An arginine in a loop of the target stands out at this site, because the starting nanobody surrounds it with several framework residues and part of CDR3. The target is an Spx/MgsR family RNA polymerase-binding regulatory protein from Alphaproteobacteria.

Target sequence: MLKMFGLKKCSTCQKAMGYLDEKRKAYHFSDVKEDELSKDQVAKWSKALGGWEKMINRAGYTWRGLPKAETENLTEAKAVTLALKNPSLIRRPLIEHKDGSVTVGFSEKVRGFIG

Starting nanobody (VHH): EVQLVESGGGVVQPGGSLRLSCVASRISLSEFSMAWYRQTPGNQRDWLATINKYGYTIYADSVKGRFTVSRDNAKNTVYLQMNSLRPEDTALYYCRDNEYGYWGQGTLVTVSS

That arginine is the target's Arg24. Numbering runs sequentially along each chain and follows no antibody scheme. All structures and outcomes here are computed predictions, not measurements. Each variant is built on and compared with the best design so far, the reference, which is initially the starting nanobody.

## Variant 1: positions 53, 54, 99

The binder mutations are lysine 53 to arginine, tyrosine 54 to threonine and glutamate 99 to lysine. In CDR2, Lys53 hydrogen-bonds to target His28 and forms a salt bridge with Asp35. Tyr54 lies against target Lys8, Phe29, Ser30, Asp31, Glu34 and Asp35, while Glu99 in CDR3 contacts target Met1 and His28.

The predicted effect on binding is strongly unfavorable. No reliable pose emerges, so the new contacts are unknown. Losing the broad tyrosine ring is a plausible cause, but the three mutations cannot be separated.

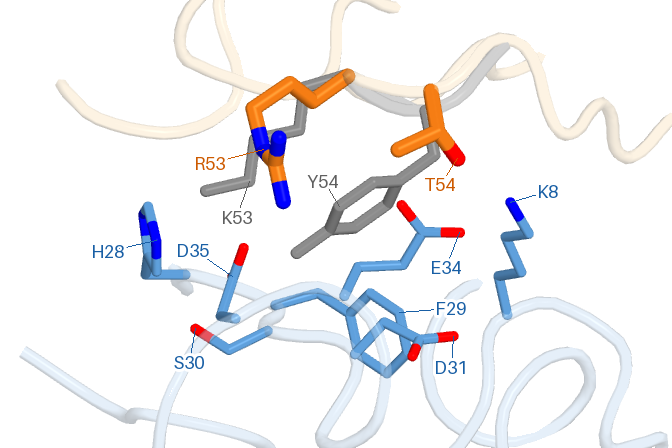
Tyrosine 54 to threonine and lysine 53 to arginine, overlaid on the reference pose, with old side chains gray, new ones orange, and target residues including His28, Asp31 and Asp35 blue. Throughout, dashed lines are the polar contacts of just the one model drawn; the text counts only contacts that most of the models share.

## Variant 2: positions 52, 56, 98

This variant changes asparagine 52 to leucine, tyrosine 56 to glutamine and asparagine 98 to tyrosine. In CDR2, Asn52 grazes target Lys8 and Phe29, and Tyr56 rests on target Lys8 and Lys9. Asn98 in CDR3 pairs backbone to backbone with target Tyr27.

Modeling suggests much looser binding, with no dependable placement of the nanobody. A bulky ring at 98 might crowd the backbone pairing, though either CDR2 mutation could also be responsible.

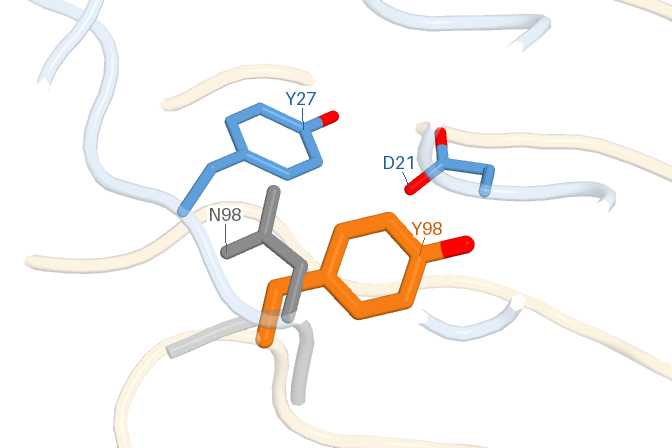
Asparagine 98 to tyrosine, overlaid on the reference pose beside target Asp21 and Tyr27.

## Variant 3: positions 56, 96, 99

Tyrosine 56 to histidine comes with arginine 96 to asparagine and glutamate 99 to glycine. Tyr56 touches target Lys8 and Lys9, and Glu99 touches target Met1 and His28. Arg96 in CDR3 lies against target Arg24 and hydrogen-bonds to its backbone.

With these mutations, the predicted interaction is severely undermined and the pose is uncertain. All three side chains get smaller, so the binder may simply give up too much contact surface.

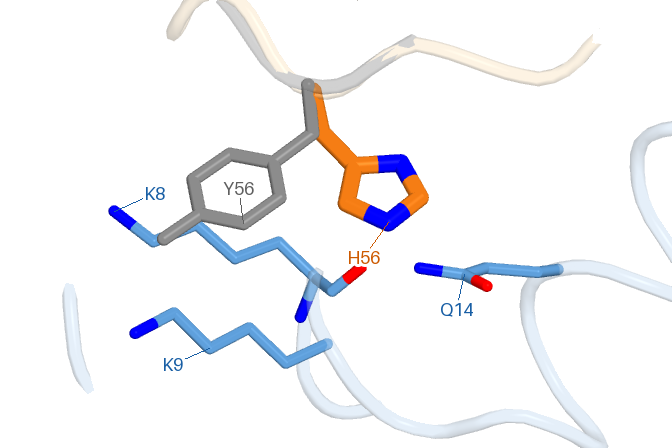
Tyrosine 56 to histidine, overlaid on the reference pose near target Lys8, Lys9 and Gln14.

## Variant 4: positions 31, 98, 99

Here the mutations are glutamate 31 to glycine, asparagine 98 to threonine and glutamate 99 to lysine. Glu31 in CDR1 only brushes target His28, Asn98 bonds to target Tyr27, and Glu99 bonds to target His28.

The computed strength of binding persists at about the same level, and the reference stays. Thr98 keeps the backbone pairing but lacks the additional bond to Tyr27. Lys99 still touches target Met1 and His28, without a hydrogen bond. Those lost bonds look dispensable, unless Gly31 is offsetting their cost.

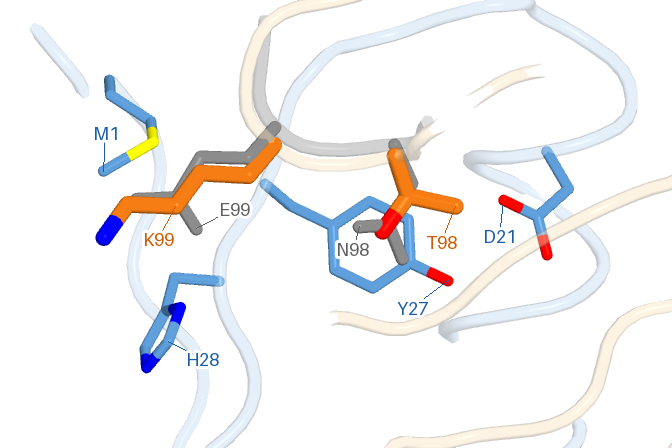
Asparagine 98 to threonine and glutamate 99 to lysine, with target Met1, Asp21, Tyr27 and His28.

## Variant 5: position 96

Arginine 96 to phenylalanine, on its own, replaces the CDR3 side chain lying against target Arg24.

Predicted binding worsens sharply, and no convincing complex forms. An aromatic ring can stack on arginine in principle, but this spot seems to need the flexible reach or polar tip of the original residue.

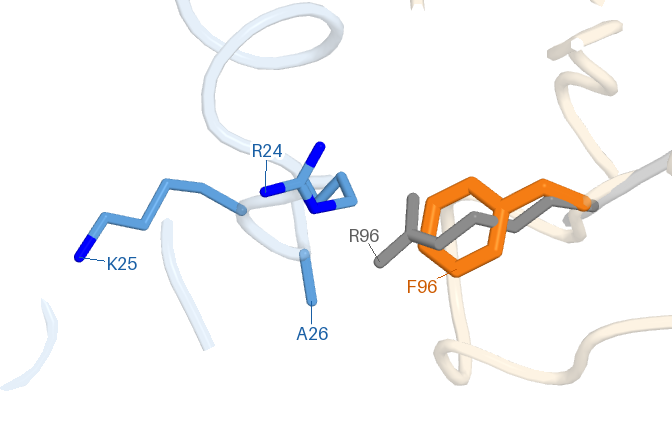
Arginine 96 to phenylalanine, overlaid on the reference pose near target Arg24, Lys25 and Ala26.

## Variant 6: position 56

Tyrosine 56 to phenylalanine removes the hydroxyl from the ring resting on target Lys8 and Lys9.

The predicted effect is favorable for binding, and this becomes the reference. Phe56 keeps both lysine contacts, and binder framework residue Gln44 gains packing against target Arg24. The ring alone apparently suffices to cover the lysines' hydrocarbon stems, although the contacts do not clearly explain the gain.

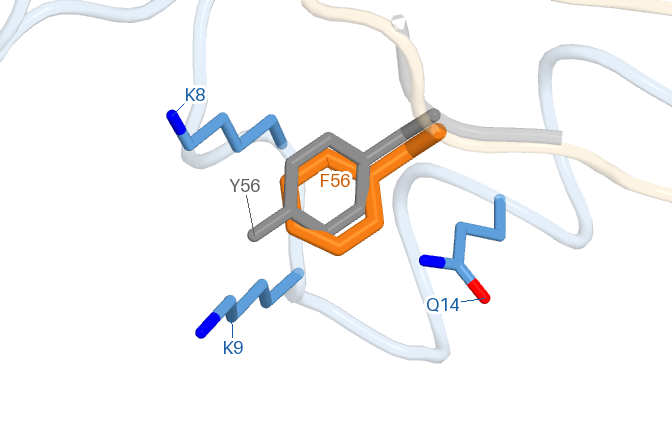
Tyrosine 56 to phenylalanine, with target Lys8, Lys9 and Gln14.

## Variant 7: positions 52, 56, 96

This variant combines asparagine 52 to lysine, phenylalanine 56 to glutamine and arginine 96 to glutamine. Asn52 skims target Lys8 and Phe29, Phe56 covers the target's lysine pair, and Arg96 meets target Arg24.

The calculation points to far looser binding and gives no trustworthy pose. Losing Arg96 may be enough, and a new positive charge near target Lys8 could add repulsion.

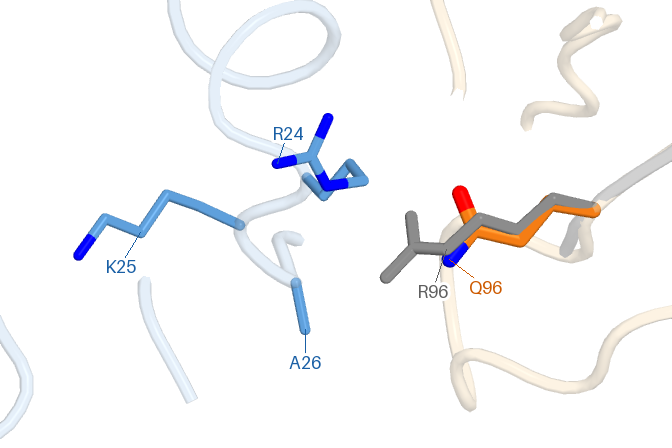
Arginine 96 to glutamine, overlaid on the reference pose beside target Arg24, Lys25 and Ala26.

## Variant 8: positions 28, 56

Serine 28 to threonine accompanies phenylalanine 56 to tyrosine. Ser28 in CDR1 has no stable contact with the target, while Phe56 touches target Lys8 and Lys9.

The modeled interaction is undermined, so neither mutation is kept. Thr28 makes no steady contact either, Tyr56 retains only Lys9, and binder Asn98 loses a hydrogen bond that it makes to target Asp21 in the reference. The restored hydroxyl may shift the ring in this background, but its effect is not isolated.

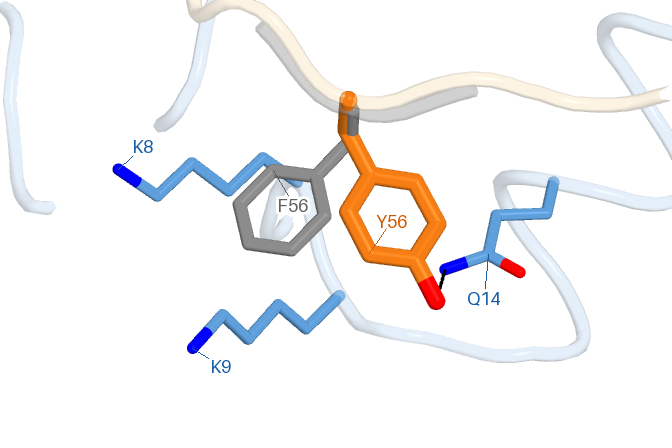
Phenylalanine 56 to tyrosine, with target Lys8, Lys9 and Gln14.

## Variant 9: positions 54, 56, 96

The mutations are tyrosine 54 to leucine, phenylalanine 56 to glutamate and arginine 96 to aspartate. On the target, the old residues contact the patch around Asp31, the lysine pair and Arg24, respectively.

Expected binding strength shrinks drastically, with no well-defined pose. Acids facing lysine and arginine look complementary on paper, but any attraction apparently fails to replace the lost packing.

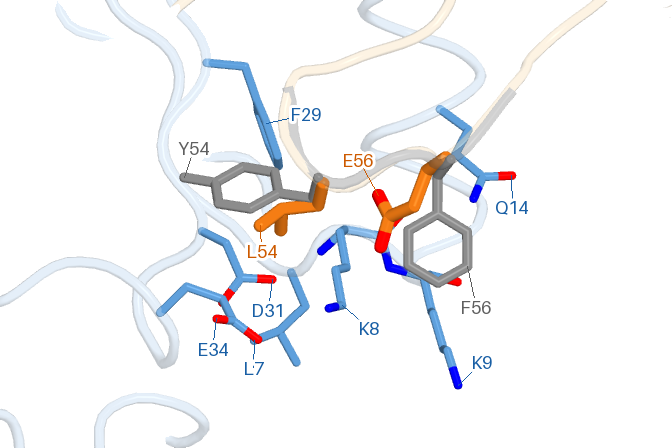
Tyrosine 54 to leucine and phenylalanine 56 to glutamate, overlaid on the reference pose near target Lys8, Lys9, Phe29 and Asp31.

## Variant 10: positions 52, 56, 96

Asparagine 52 to aspartate joins phenylalanine 56 to tyrosine and arginine 96 to alanine. Asn52 lightly touches target Lys8 and Phe29, Phe56 sits on the target's lysine pair, and Arg96 flanks target Arg24.

Computed binding worsens greatly, leaving the new contacts unresolved. Given variant 5, truncating Arg96 is the leading suspect, though the other mutations may contribute.

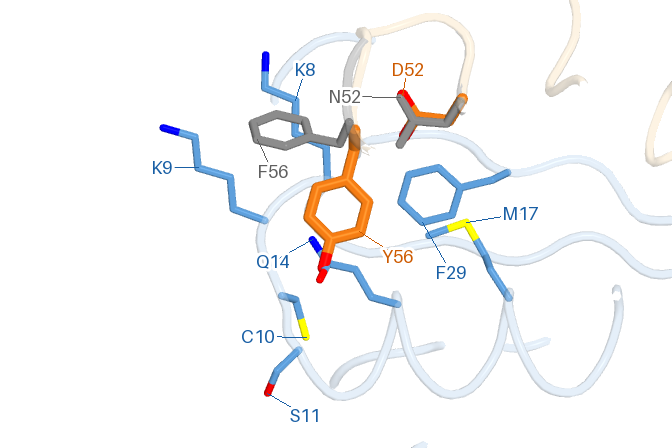
Phenylalanine 56 to tyrosine and asparagine 52 to aspartate, overlaid on the reference pose near target Lys8, Lys9, Met17 and Phe29.

## Variant 11: position 54

Tyrosine 54 to asparagine is the only mutation. Besides its broad packing, Tyr54 hydrogen-bonds to target Asp35 and to the backbone of target Asp31.

The effect is predicted to be very unfavorable, and the nanobody finds no reliable placement. Asparagine can form hydrogen bonds, but it is probably too short to span this patch.

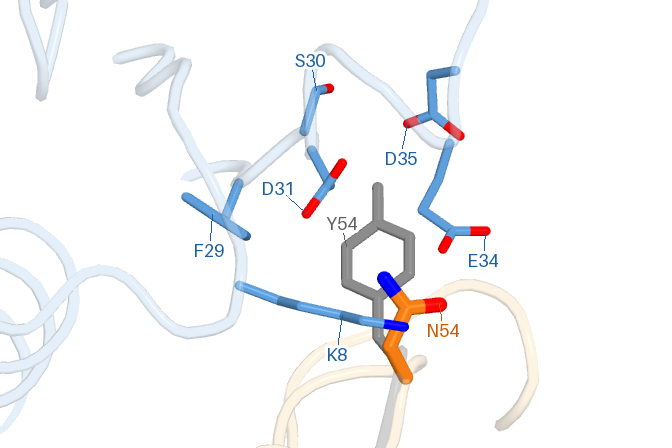
Tyrosine 54 to asparagine, overlaid on the reference pose among target Lys8, Phe29, Asp31 and Asp35.

## Variant 12: position 54

Tyrosine 54 to leucine puts an aliphatic side chain where the ring meets target Lys8, Phe29 and the acidic residues nearby.

Modeling suggests that binding loosens greatly, again without a credible pose. Since neither a small polar residue nor a hydrophobic one substitutes, the site likely favors tyrosine's combination of flat surface and polar tip.

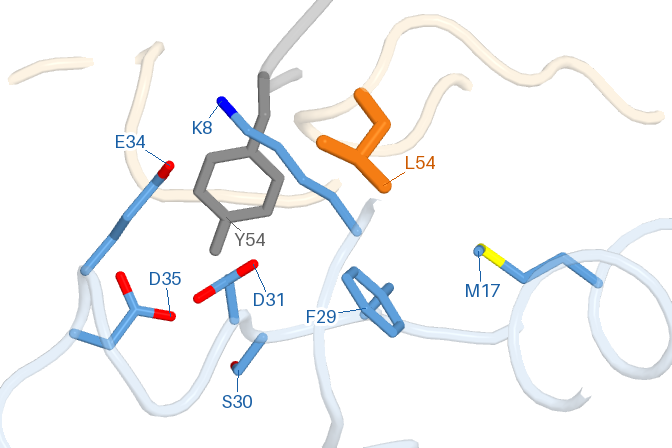
Tyrosine 54 to leucine, with target Lys8, Phe29, Asp31, Glu34 and Asp35.

## Variant 13: positions 31, 98

Glutamate 31 to glycine is paired with asparagine 98 to serine. Glu31 grazes target His28, while Asn98 bonds to target Asp21 and the backbone of Tyr27.

The predicted interaction is reinforced, and both mutations enter the reference. Ser98 preserves those bonds, and Gly31 remains marginal to the interface. Binder Ser33, Ala35 and Asn52 now pack against target Tyr27, Asp21 and Met17, respectively, while binder Tyr37 and Gln44 release target Arg24. The smaller residues may let the nanobody settle closer to the helix and strand, but neither earns sole credit.

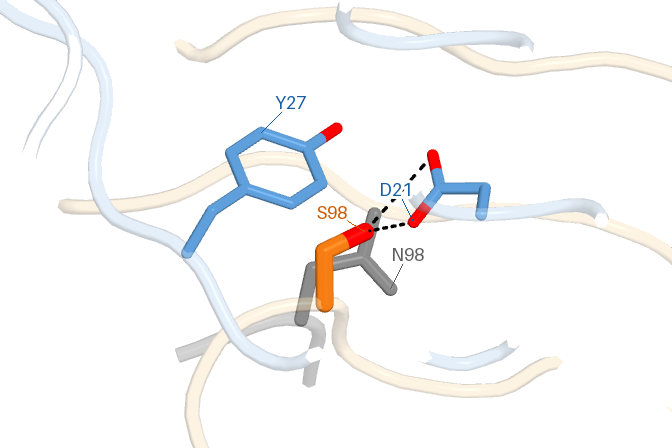
Asparagine 98 to serine, with target Asp21 and Tyr27.

## Variant 14: position 31

Glycine 31 to serine adds a small side chain where the binder scarcely reaches target His28.

Modeled binding strength shrinks, so Gly31 stays. Ser31 makes the same faint contact, but binder Ile58 loses its packing against target Lys15, and binder Ser98 loses its bond to target Asp21. The effect looks indirect, perhaps reflecting a CDR1 shape that glycine adopts more easily.

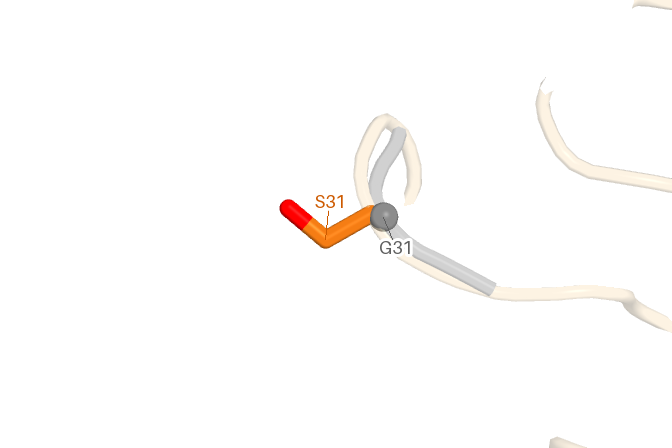
Glycine 31 to serine, with no target residue close enough to draw.

## Variant 15: positions 28, 32, 56

This variant carries serine 28 to threonine, phenylalanine 32 to leucine and phenylalanine 56 to tyrosine. Ser28 and Phe32 in CDR1 lack steady target contacts, and Phe56 rests on target Lys8 and Lys9.

Predicted binding improves, and all three are carried forward. Thr28 and Leu32 stay off the interface, and Tyr56 touches both lysines. Binder Asn52 gains a hydrogen bond to the target's Lys8 backbone, while binder Arg96 loses its bond to the Arg24 backbone. Two of these mutations fare worse in variant 8, so the difference presumably comes from Leu32, the Gly31 and Ser98 background, or both.

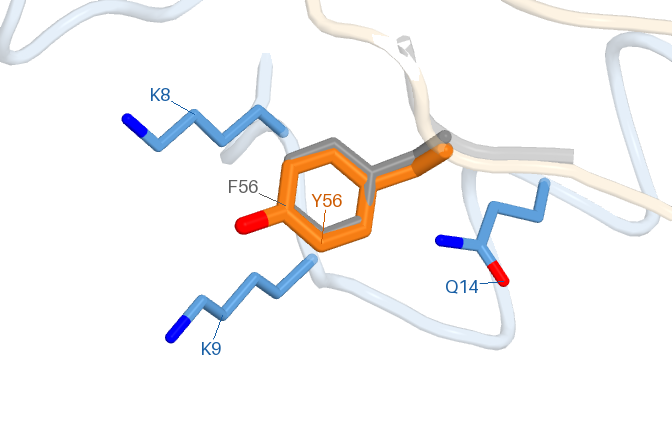
Phenylalanine 56 to tyrosine, beside target Lys8, Lys9 and Gln14.

## Variant 16: position 33

Serine 33 to arginine enlarges a CDR1 residue that sits against target Tyr27.

The computed effect is strongly unfavorable for binding, with no dependable arrangement of the two proteins. Arginine probably cannot fit into the space that serine occupies.

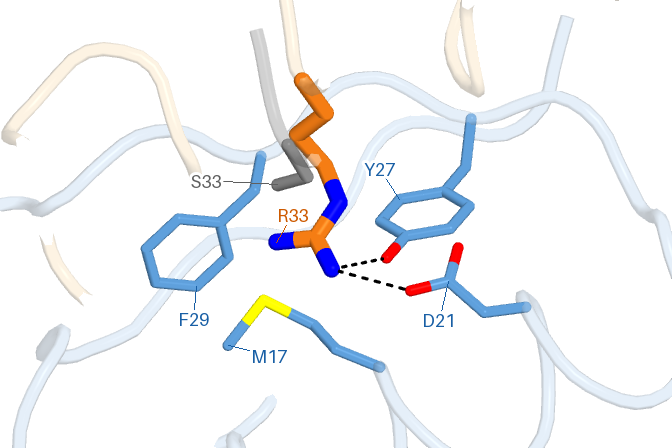
Serine 33 to arginine, with target Met17, Asp21, Tyr27 and Phe29.

## Variant 17: positions 56, 57, 98

The mutations are tyrosine 56 to asparagine, threonine 57 to alanine and serine 98 to glycine. Tyr56 covers the target's lysine pair, Thr57 in CDR2 brushes target Gln14, and Ser98 hydrogen-bonds to target Asp21 and Tyr27.

The modeled complex suggests much looser binding. Asn56 reaches only Lys8, Ala57 has no steady contact, and Gly98 keeps just the backbone pairing. Binder Ser33 and Ala35 lose their packing and Asn52 its hydrogen bond, although Ile58 picks up target Met17. Thinning the CDR2 and CDR3 contacts together likely accounts for the drop.

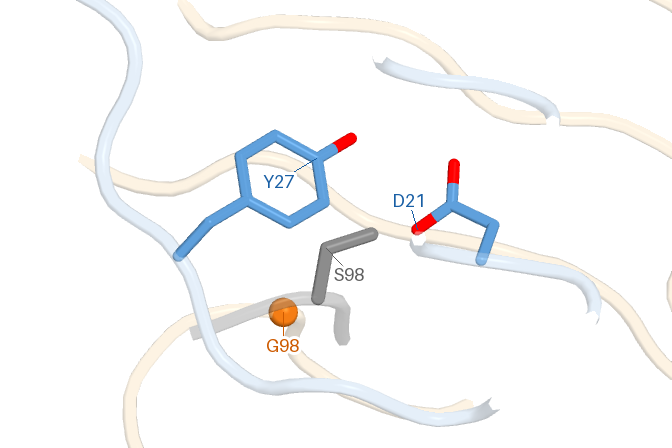
Serine 98 to glycine, with target Asp21 and Tyr27.

## Variant 18: position 52

Asparagine 52 to alanine trims a residue that bonds to the target's Lys8 backbone and lies against Met17.

The predicted interaction is badly undermined. Ala52 has no stable target contact, binder Ala35 leaves target Asp21, and binder Ser98 loses a bond to target Tyr27. Arg96 regains its bond to the target's Arg24 backbone, which does not compensate. The asparagine amide probably anchors CDR2 and helps seat the neighboring loops.

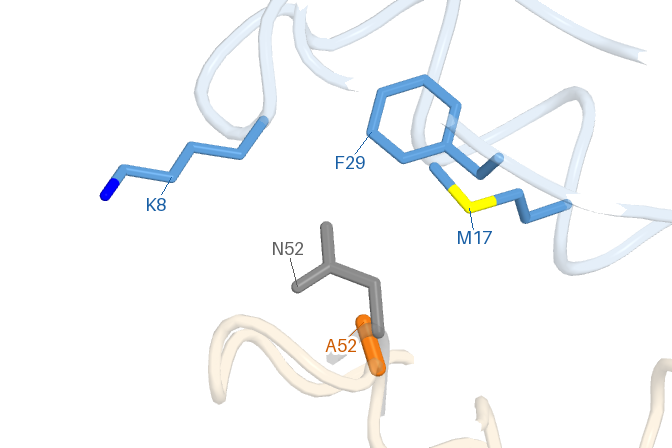
Asparagine 52 to alanine, with target Lys8, Met17 and Phe29.

## What this target wants

The best design overall is variant 15, predicted to bind far better than the start. Its net mutations are serine 28 to threonine, glutamate 31 to glycine, phenylalanine 32 to leucine and asparagine 98 to serine.

Final sequence: EVQLVESGGGVVQPGGSLRLSCVASRITLSGLSMAWYRQTPGNQRDWLATINKYGYTIYADSVKGRFTVSRDNAKNTVYLQMNSLRPEDTALYYCRDSEYGYWGQGTLVTVSS

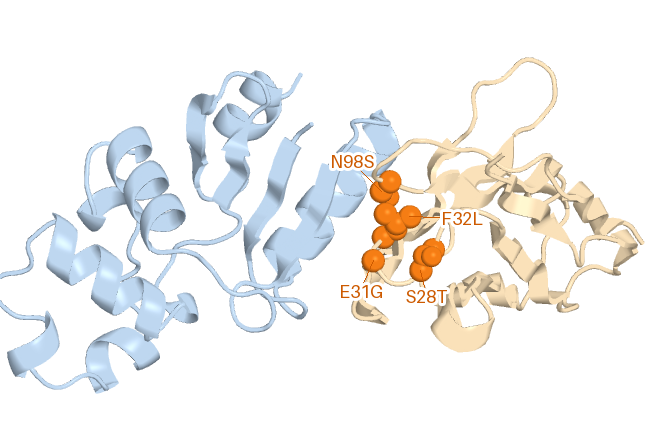
The whole final complex, with the target pale blue, the binder pale orange and side chains that differ from the start as orange spheres.

In CDR2, the predictions favor Tyr54 across the target patch formed by Lys8, Phe29 and the nearby acids, and Asn52 against the target's Lys8 backbone. Position 56 suits an aromatic ring over target Lys8 and Lys9, with the choice of phenylalanine or tyrosine depending on the rest of the sequence. In CDR3, they favor Arg96 alongside target Arg24, despite the like charges, and a small polar residue at 98 that reaches target Asp21 while pairing with Tyr27. In CDR1, they favor glycine at 31 and a small side chain at 33.

Binder Tyr37, Trp47 and Thr50 around target Asp21, and binder Lys53 at target Asp35, also carry the modeled interface, though no variant tests them individually. The predictions argue against replacing Tyr54 or Arg96, trimming Asn52, crowding position 33, or trading established packing for simple charge matching.